A binder for this site had to cover a long, mostly helical surface where leucines and aromatic rings lie among charged side chains. Burying a greasy patch is generally favorable, but stripping water from a charge is costly unless a partner replaces it. The target was a putative membrane-anchored protein from Leifsonia, possibly just one domain of it.

Target sequence: MSDREEQLLALDRQIRDRESRTAEDLATIRVLSEQWASYAHVMRVHSERFEEAGVRLDAKNYFVQKGLAASRELDAYVSRLAGDHAELLDETERSLRSASEAELERLRREKADVSWG

The starting design was a 94-residue minibinder that met the target mainly through two helices.

Starting sequence: MKKLKKFLKNIAKYDSYGYKYLMKKQIKYLKKYNKKNKKTMTEETKENLKYLLKLMKDQGSLIKAMVSDDDDDDDDDDIEEEIEEIIEEVEEEA

This is the structural model for those sequences.
Amino acid sequence: MSDREEQLLALDRQIRDRESRTAEDLATIRVLSEQWASYAHVMRVHSERFEEAGVRLDAKNYFVQKGLAASRELDAYVSRLAGDHAELLDETERSLRSASEAELERLRREKADVSWG
Amino acid sequence: MKKLKKFLKNIAKYDSYGYKYLMKKQIKYLKKYNKKNKKTMTEETKENLKYLLKLMKDQGSLIKAMVSDDDDDDDDDDIEEEIEEIIEEVEEEA
């Protein structure tokens, strides 16, 4: 097998390996994004149920009112946390796609150069 | 893959301190409510209080599951245990 044929085979492997790693990483990001969205939804439902139950318990009691206020603070905190992670995952996805496109373009250009030369 | 997932979980763990503070705040106020009203609570009121405490326990478990890795923060376990103690106190006769 010629040196040129070995170089082309190696480049093909590198391209396929990069495509596979990118697909796996994007799938991981998608799963984590879905988990954060589901978590945020469940936590909001719990916060609403807590509010309803607190009002039913004793809406005008000082300690219940303070507990409801703390629950609202927790809901706001969880919403911010879920939003921050959603943004981080979006940024990570865009960075991953950009880096993958650049590397695959480089490898395909190198393969074309070896083929011609 | 494991590195990316662990990296993101570590960031979530770092953010977990706010939820612990707010959970302890909720626990404090409901515990005080129970102490102040234990002798006058109807059975319906006791059930409503236990339901609130169960919601808090579920909430704490959900946060722990989202931010925990392997070797978890012991503070999260303390919160769940504290809530269970209050539930038992509500169930105790005055």
């Amino acid at each position: 097998m010629s040196d040129r044929e070995e170089q082309l085979l190696a480049l093909d492997r590198q391209i396929r390996d990069r495509e596979s790693r990118t697909a796996e990483d994007l799938a991981t990001i998608r799963v984590l994004s879905e988990q954060w969205a589901s978590y945020a939804h469940v936590m909001r439902v719990h916060s609403e149920r807590f509010e309803e139950a607190g009002v039913r318990l004793d809406a005008k009691n000082y300690f219940v009112q303070k507990g409801l206020a703390a629950s609202r603070e927790l809901d706001a905190y969880v919403s911010r946390l879920a939003g921050d992670h959603a943004e981080l995952l979006d940024e990570t996805e865009r960075s991953l796609r950009s880096a993958s496109e650049a590397e695959l373009e480089r490898l395909r250009r190198e393969k074309a150069d070896v083929s011609w030369g | 893959m494991k590195k990316l997932k662990k990296f993101l979980k570590n960031i979530a763990k770092y953010d977990s301190y706010g939820y612990k503070y707010l959970m302890k705040k909720q626990i404090k106020y409901l515990k005080k409510y129970n102490k102040k009203n234990k002798k006058t609570m109807t059975e319906e009121t006791k059930e409503n209080l236990k339901y609130l405490l169960k919601l808090m326990k579920d909430q704490g478990s959900l946060i722990k599951a989202m931010v925990s890795d392997d070797d978890d923060d012991d503070d999260d376990d303390d919160i769940e245990e504290e809530i269970e103690e209050i539930i038992e106190e509500v169930e105790e006769e005055a």

All structures and binding outcomes here came from a prediction model, and none were measured. Each candidate was built on the template, meaning the best design up to that point, and compared with it. Swap positions always refer to the binder.

The first candidate combined L to R at position 22, Y to V at 29, K to N at 32 and L to I at 49. Binder L22 had rested against target E73, L74 and Y77, while the other three had met target K66 and G67, F63, and L57, respectively. Predicted binding was much weaker, and the swaps were dropped. The model could not place this binder reliably, so there were no new contacts to interpret. Putting a charge in a largely nonpolar spot at 22 may have hurt, but no single swap could be blamed.

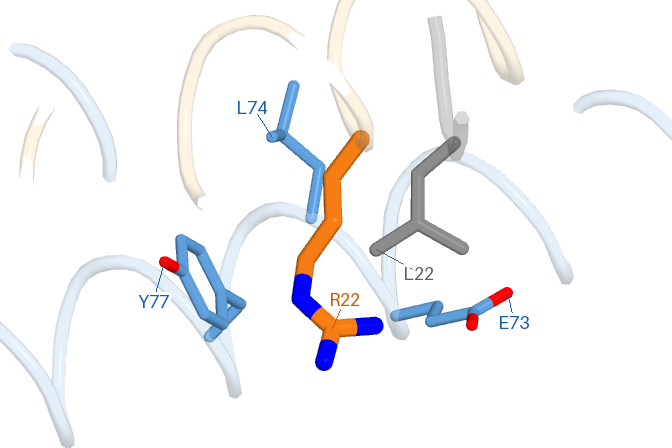
L to R at position 22 near target E73, L74 and Y77, with the old side chain in gray, the new one in orange and target residues in blue. Each close-up shows one of several predicted models, with close polar atoms joined by dashes; the text goes by what most predictions agree on, which may be fewer bonds.

Next came K to W at position 32, where the lysine lay against target F63. Predicted binding stayed about the same, so the template kept its lysine. Tryptophan touched the same ring and found no other partner, suggesting that lysine's hydrocarbon stem already supplied what this spot could use.

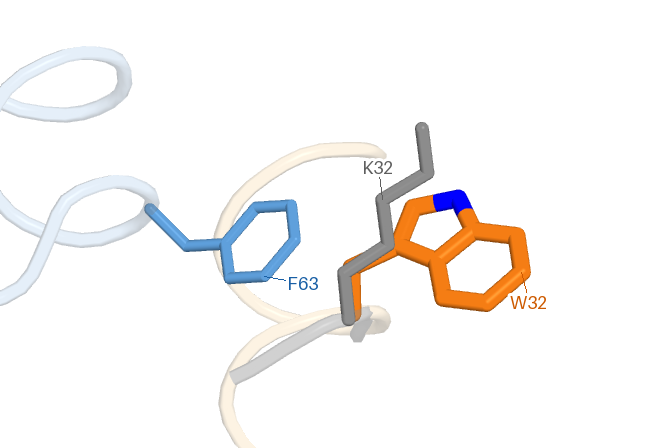
K to W at position 32, beside target F63.

In the second helix, I to L at position 63 replaced a side chain that contacted target Y39 and M43. Predicted binding was stronger, and this became the template. The leucine itself only grazed Y39, while farther away binder L4 picked up target D25 and binder I11 picked up target L88. The local contacts did not explain the gain, though leucine generally suits a helix better than isoleucine and may have let the binder settle differently.

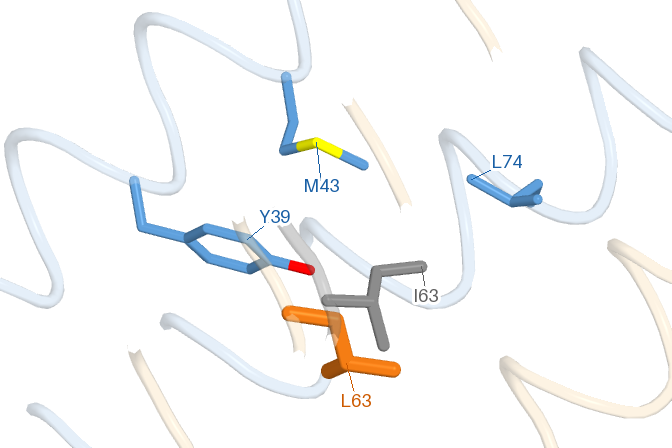
I to L at position 63, with target Y39, M43 and L74.

The swap of N to E at position 48 involved an asparagine that only brushed target R56 and L57. The result was stronger predicted binding, and the glutamate was carried forward. It lay along target A53, R56 and L57 and formed a salt bridge with R56. The extra length probably helped twice, by covering nonpolar surface and by bringing a negative charge to the arginine.

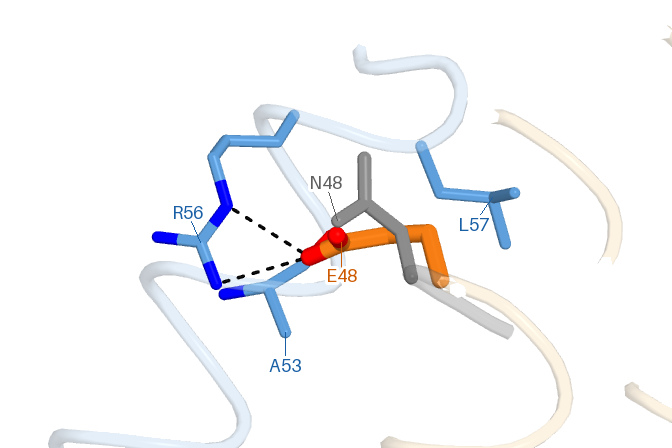
N to E at position 48, with target A53, R56 and L57.

Another candidate carried N to F at position 34, which had no consistent contact with the target. Predicted binding was essentially unchanged, and the swap was left behind. The ring found no steady partner either, and binder D58 lost touch with target H46. A hydrophobic group presumably offered little with no target surface to cover.

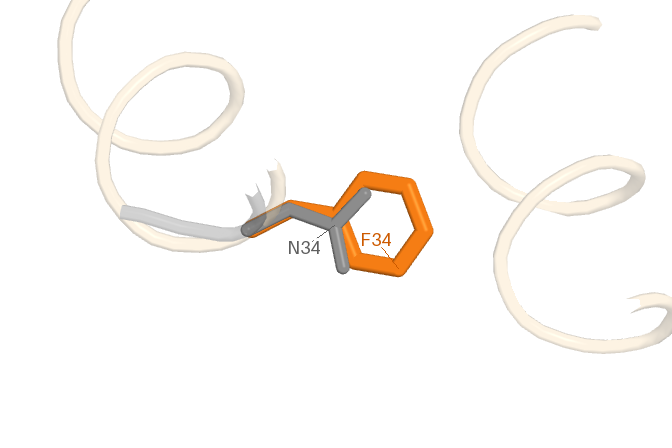
N to F at position 34, with no target residue close enough to draw.

Back in the first helix, G to T at position 18 added a side chain where glycine had skimmed target Y77. This weakened predicted binding, so the template retained glycine. Threonine did settle against Y77, and binder L63 gained target Y39, but binder M23 lost target L74. The added bulk may have shifted the neighboring packing, although these contacts gave no clear explanation.

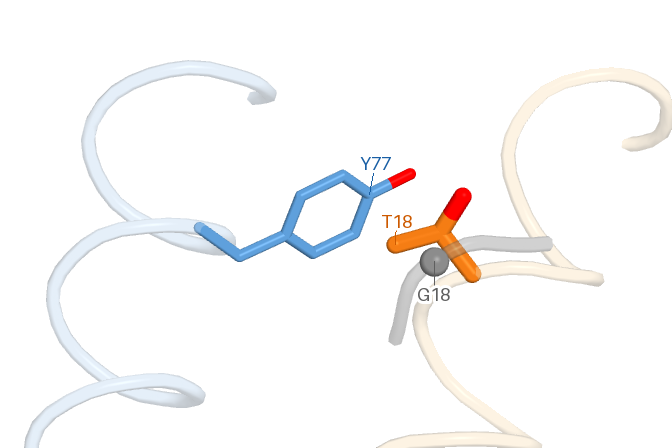
G to T at position 18, next to target Y77.

The following candidate had L to F at position 22, N to D at 37, L to K at 49 and Y to H at 51. In the template, 22 contacted target E73, L74 and Y77, 37 was just within reach of target N61, 49 met target L57, and 51 met target A53. Predicted binding came out far weaker, and none of the swaps survived. Phenylalanine and lysine kept their predecessors' partners, aspartate hydrogen-bonded to N61, and histidine made only glancing contact with target A53 and R56. Binder L30 also lost target F50, and binder L52 lost target L57. Looser nonpolar packing may have outweighed the new hydrogen bond, but the individual effects could not be separated.

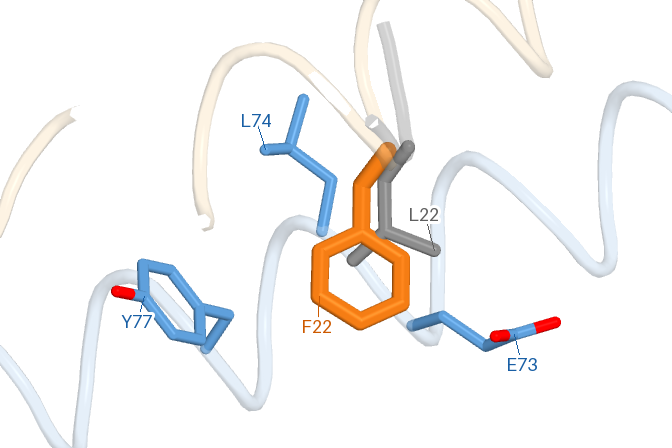
L to F at position 22, with target E73, L74 and Y77.

Y to M at position 29 was then tried with L to F at 52, M to Y at 56 and D to R at 58. Binder Y29 had covered target K66 and G67, binder L52 had sat among target F50, A53, G54 and L57, and positions 56 and 58 had touched target F50 and H46, respectively. Predicted binding fell sharply, and the template stood. Methionine at 29 kept only K66, while the other three held their partners. Some contacts appeared elsewhere, but binder K25 lost its salt bridge to target E73, binder M23 lost target L74, and binder Q26 lost target F50. Two new rings near F50 might have crowded the interface, though neither was tested alone.

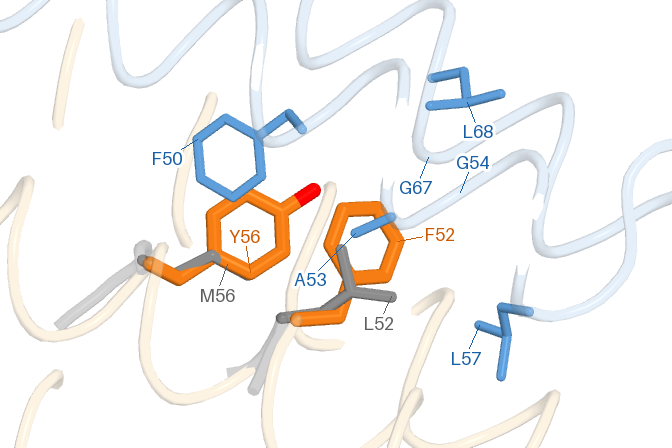
L to F at position 52 and M to Y at 56, with target F50, A53, G54, L57, G67 and L68.

With L to F at position 63, the residue replaced was the leucine that grazed target Y39. There was no appreciable change in predicted binding, and leucine stayed. Phenylalanine only skimmed target Y39 and L81, and binder Y19 lost target M43. The position apparently had room for a ring without offering it a snug fit.

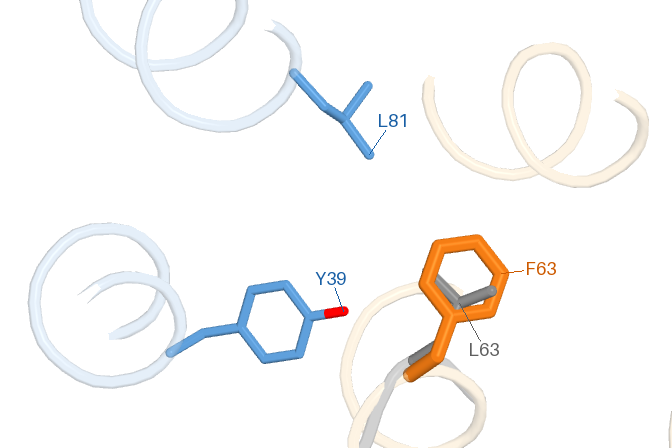
L to F at position 63, with target Y39 and L81.

The next set was S to K at position 16, Q to V at 26, Q to M at 59 and V to L at 67. The serine had been at the fringe of target Y77, and the valine had no steady partner. Binder Q26 had contacted target F50, A70 and S71, and binder Q59 target M43 and H46. Predicted binding strengthened, and all four entered the template. Lysine remained marginal, positions 26 and 59 kept their partners, and the new leucine reached target W36 and L81. Binder L63 gained target M43, although some contacts disappeared, including a hydrogen bond from binder D15 to target H85. Replacing partly buried amides with nonpolar groups plausibly helped, as might the longer reach at 67, but the credit belonged to the set.

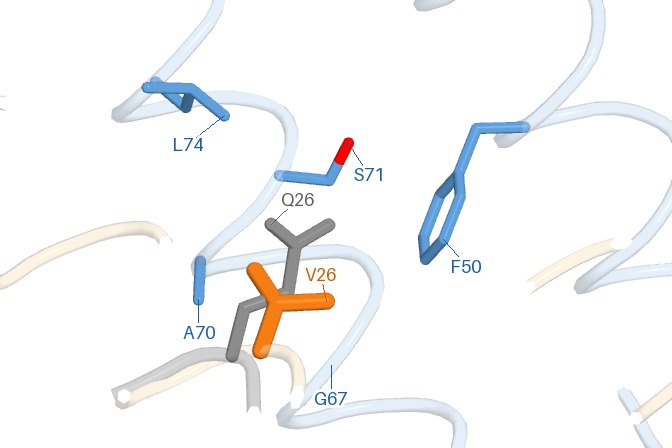
Q to V at position 26, with target F50, G67, A70, S71 and L74.

Near the binder's N-terminus, L to M at position 8 altered a contact with target L88 and L89. Predicted binding held level, and the swap was not adopted. Methionine kept both partners and added target H85, while binder I11 lost target L88, so the changes may have canceled out.

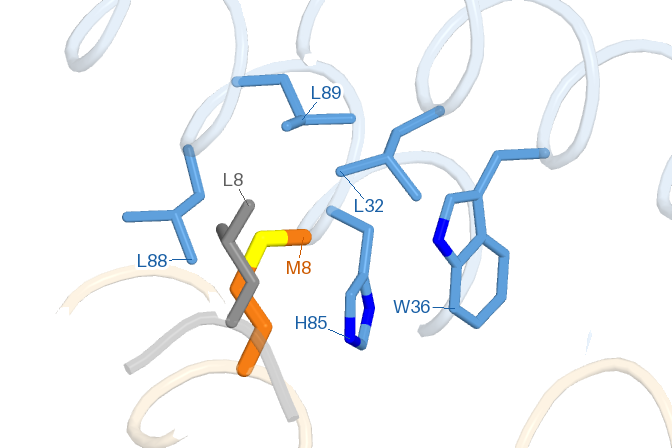
L to M at position 8, with target L32, W36, H85, L88 and L89.

M to I at position 66 changed the residue lying against the target's aromatic pair, W36 and Y39. Weaker predicted binding followed, and methionine was retained. Isoleucine made no lasting target contact, and a new one between binder M56 and target L74 evidently did not compensate. The shorter, branched side chain probably could not reach the rings as flexible methionine had.

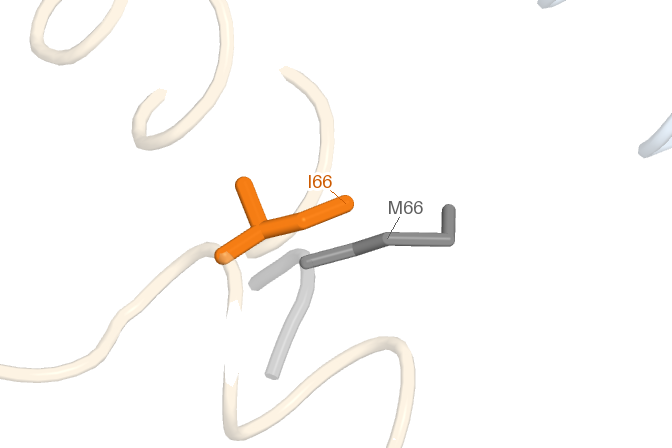
M to I at position 66, with the old binder laid onto the new pose and no target residue close enough to draw.

A further candidate joined D to A at position 15, G to T at 18, L to I at 55 and M to L at 56. The aspartate had touched target L81 and shared a backbone hydrogen bond with target Y77, which the glycine skimmed. Binder L55 had met target H46, R49 and F50, and binder M56 had met F50. Predicted binding was stronger, making this the new template. Alanine nestled against Y77 and L81, threonine leaned on Y77, and positions 55 and 56 kept their partners, while contacts around the binder's N-terminus reshuffled. Removing a charge beside L81 may have helped, though no swap could be singled out. Since threonine at 18 had been unfavorable alone, either its effect depended on its surroundings or the other swaps outweighed it.

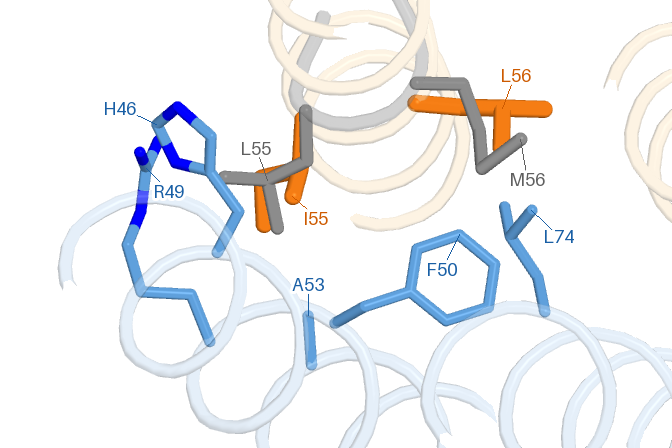
L to I at position 55 and M to L at 56, with target H46, R49, F50, A53 and L74.

Y to N at position 29 removed a ring that by then spanned target F63, K66 and G67. Predicted binding was about the same, and tyrosine remained in the template. Asparagine touched only K66, and binder I11 lost target H85. The contacts did not explain this tolerance, which suggested that the ring contributed less than its footprint implied.

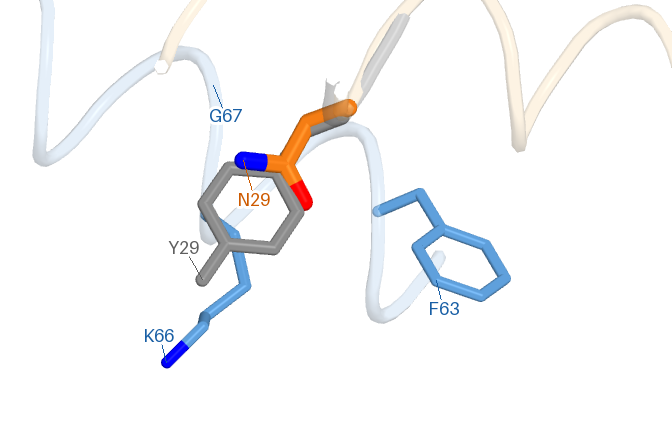
Y to N at position 29, with target F63, K66 and G67.

For L to M at position 52, the old partners were target F50, A53 and G54. Predicted binding hardly moved, so leucine was kept. Methionine held those partners and extended to target L57, but among other shifts binder L56 and M59 both lost target F50. Either aliphatic side chain seemed to serve.

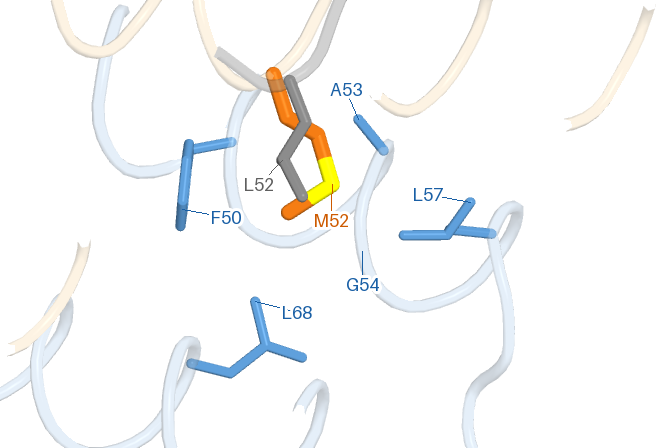
L to M at position 52, with target F50, A53, G54, L57 and L68.

F to K at position 7 replaced a ring resting on target L88. The candidate roughly matched the template in predicted binding and was not taken up. Lysine also touched L88, presumably through its stem, so this contact did not appear to need an aromatic residue.

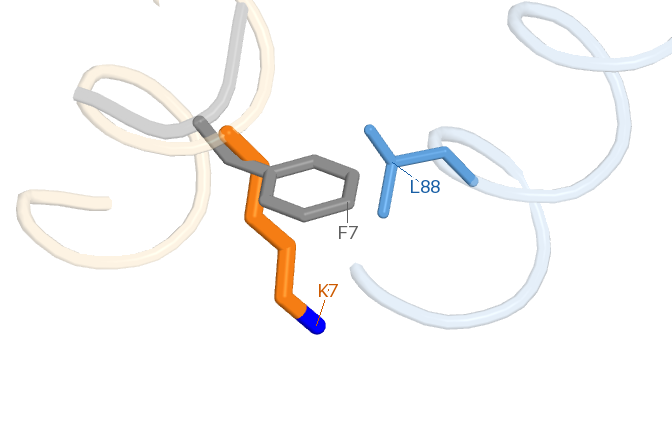
F to K at position 7, beside target L88.

The best design overall was therefore the template completed by the swaps at 15, 18, 55 and 56, which also carried those at 16, 26, 48, 59, 63 and 67. Its predicted binding was much stronger than the starting design's, and the model was confident in its interface.

Final sequence: MKKLKKFLKNIAKYAKYTYKYLMKKVIKYLKKYNKKNKKTMTEETKEELKYLLKILKDMGSLLKAMLSDDDDDDDDDDIEEEIEEIIEEVEEEA

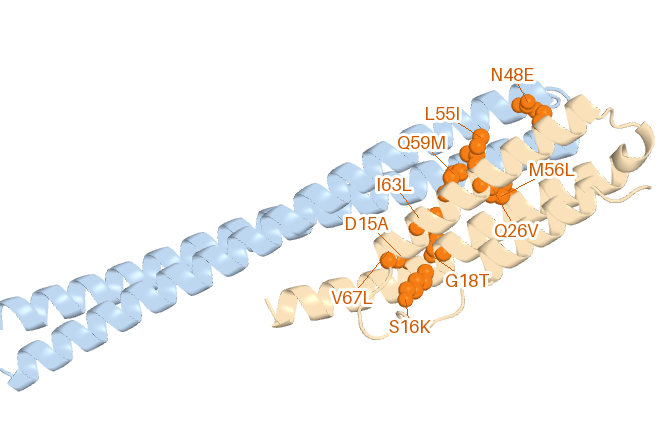
The whole final complex, with the target in pale blue, the binder in pale orange and the side chains that differ from the start as orange spheres.

Overall, the predictions favored a mostly aliphatic binder face with charges matched at its edges. Binder V26, L30, L52, I55, L56 and M59 surrounded target F50, binder A15, T18 and L22 lined target Y77, and binder L4 covered target L88, L89 and T92. Much of that arrangement was inherited or arrived in groups, so the clearest preferences came from single swaps: glutamate at 48 to pair with target R56, leucine over isoleucine at 63, and a long, flexible methionine at 66 to reach target W36 and Y39. Positions 7, 8, 29, 32 and 52 each tolerated an alternative, and new rings at 32, 34 and 63 brought no predicted gain. The predictions argued against isoleucine at 66 and threonine at 18 on its own. More tentatively, they disfavored the combinations that replaced the leucines at 22 and 49 or put aromatic rings at both 52 and 56.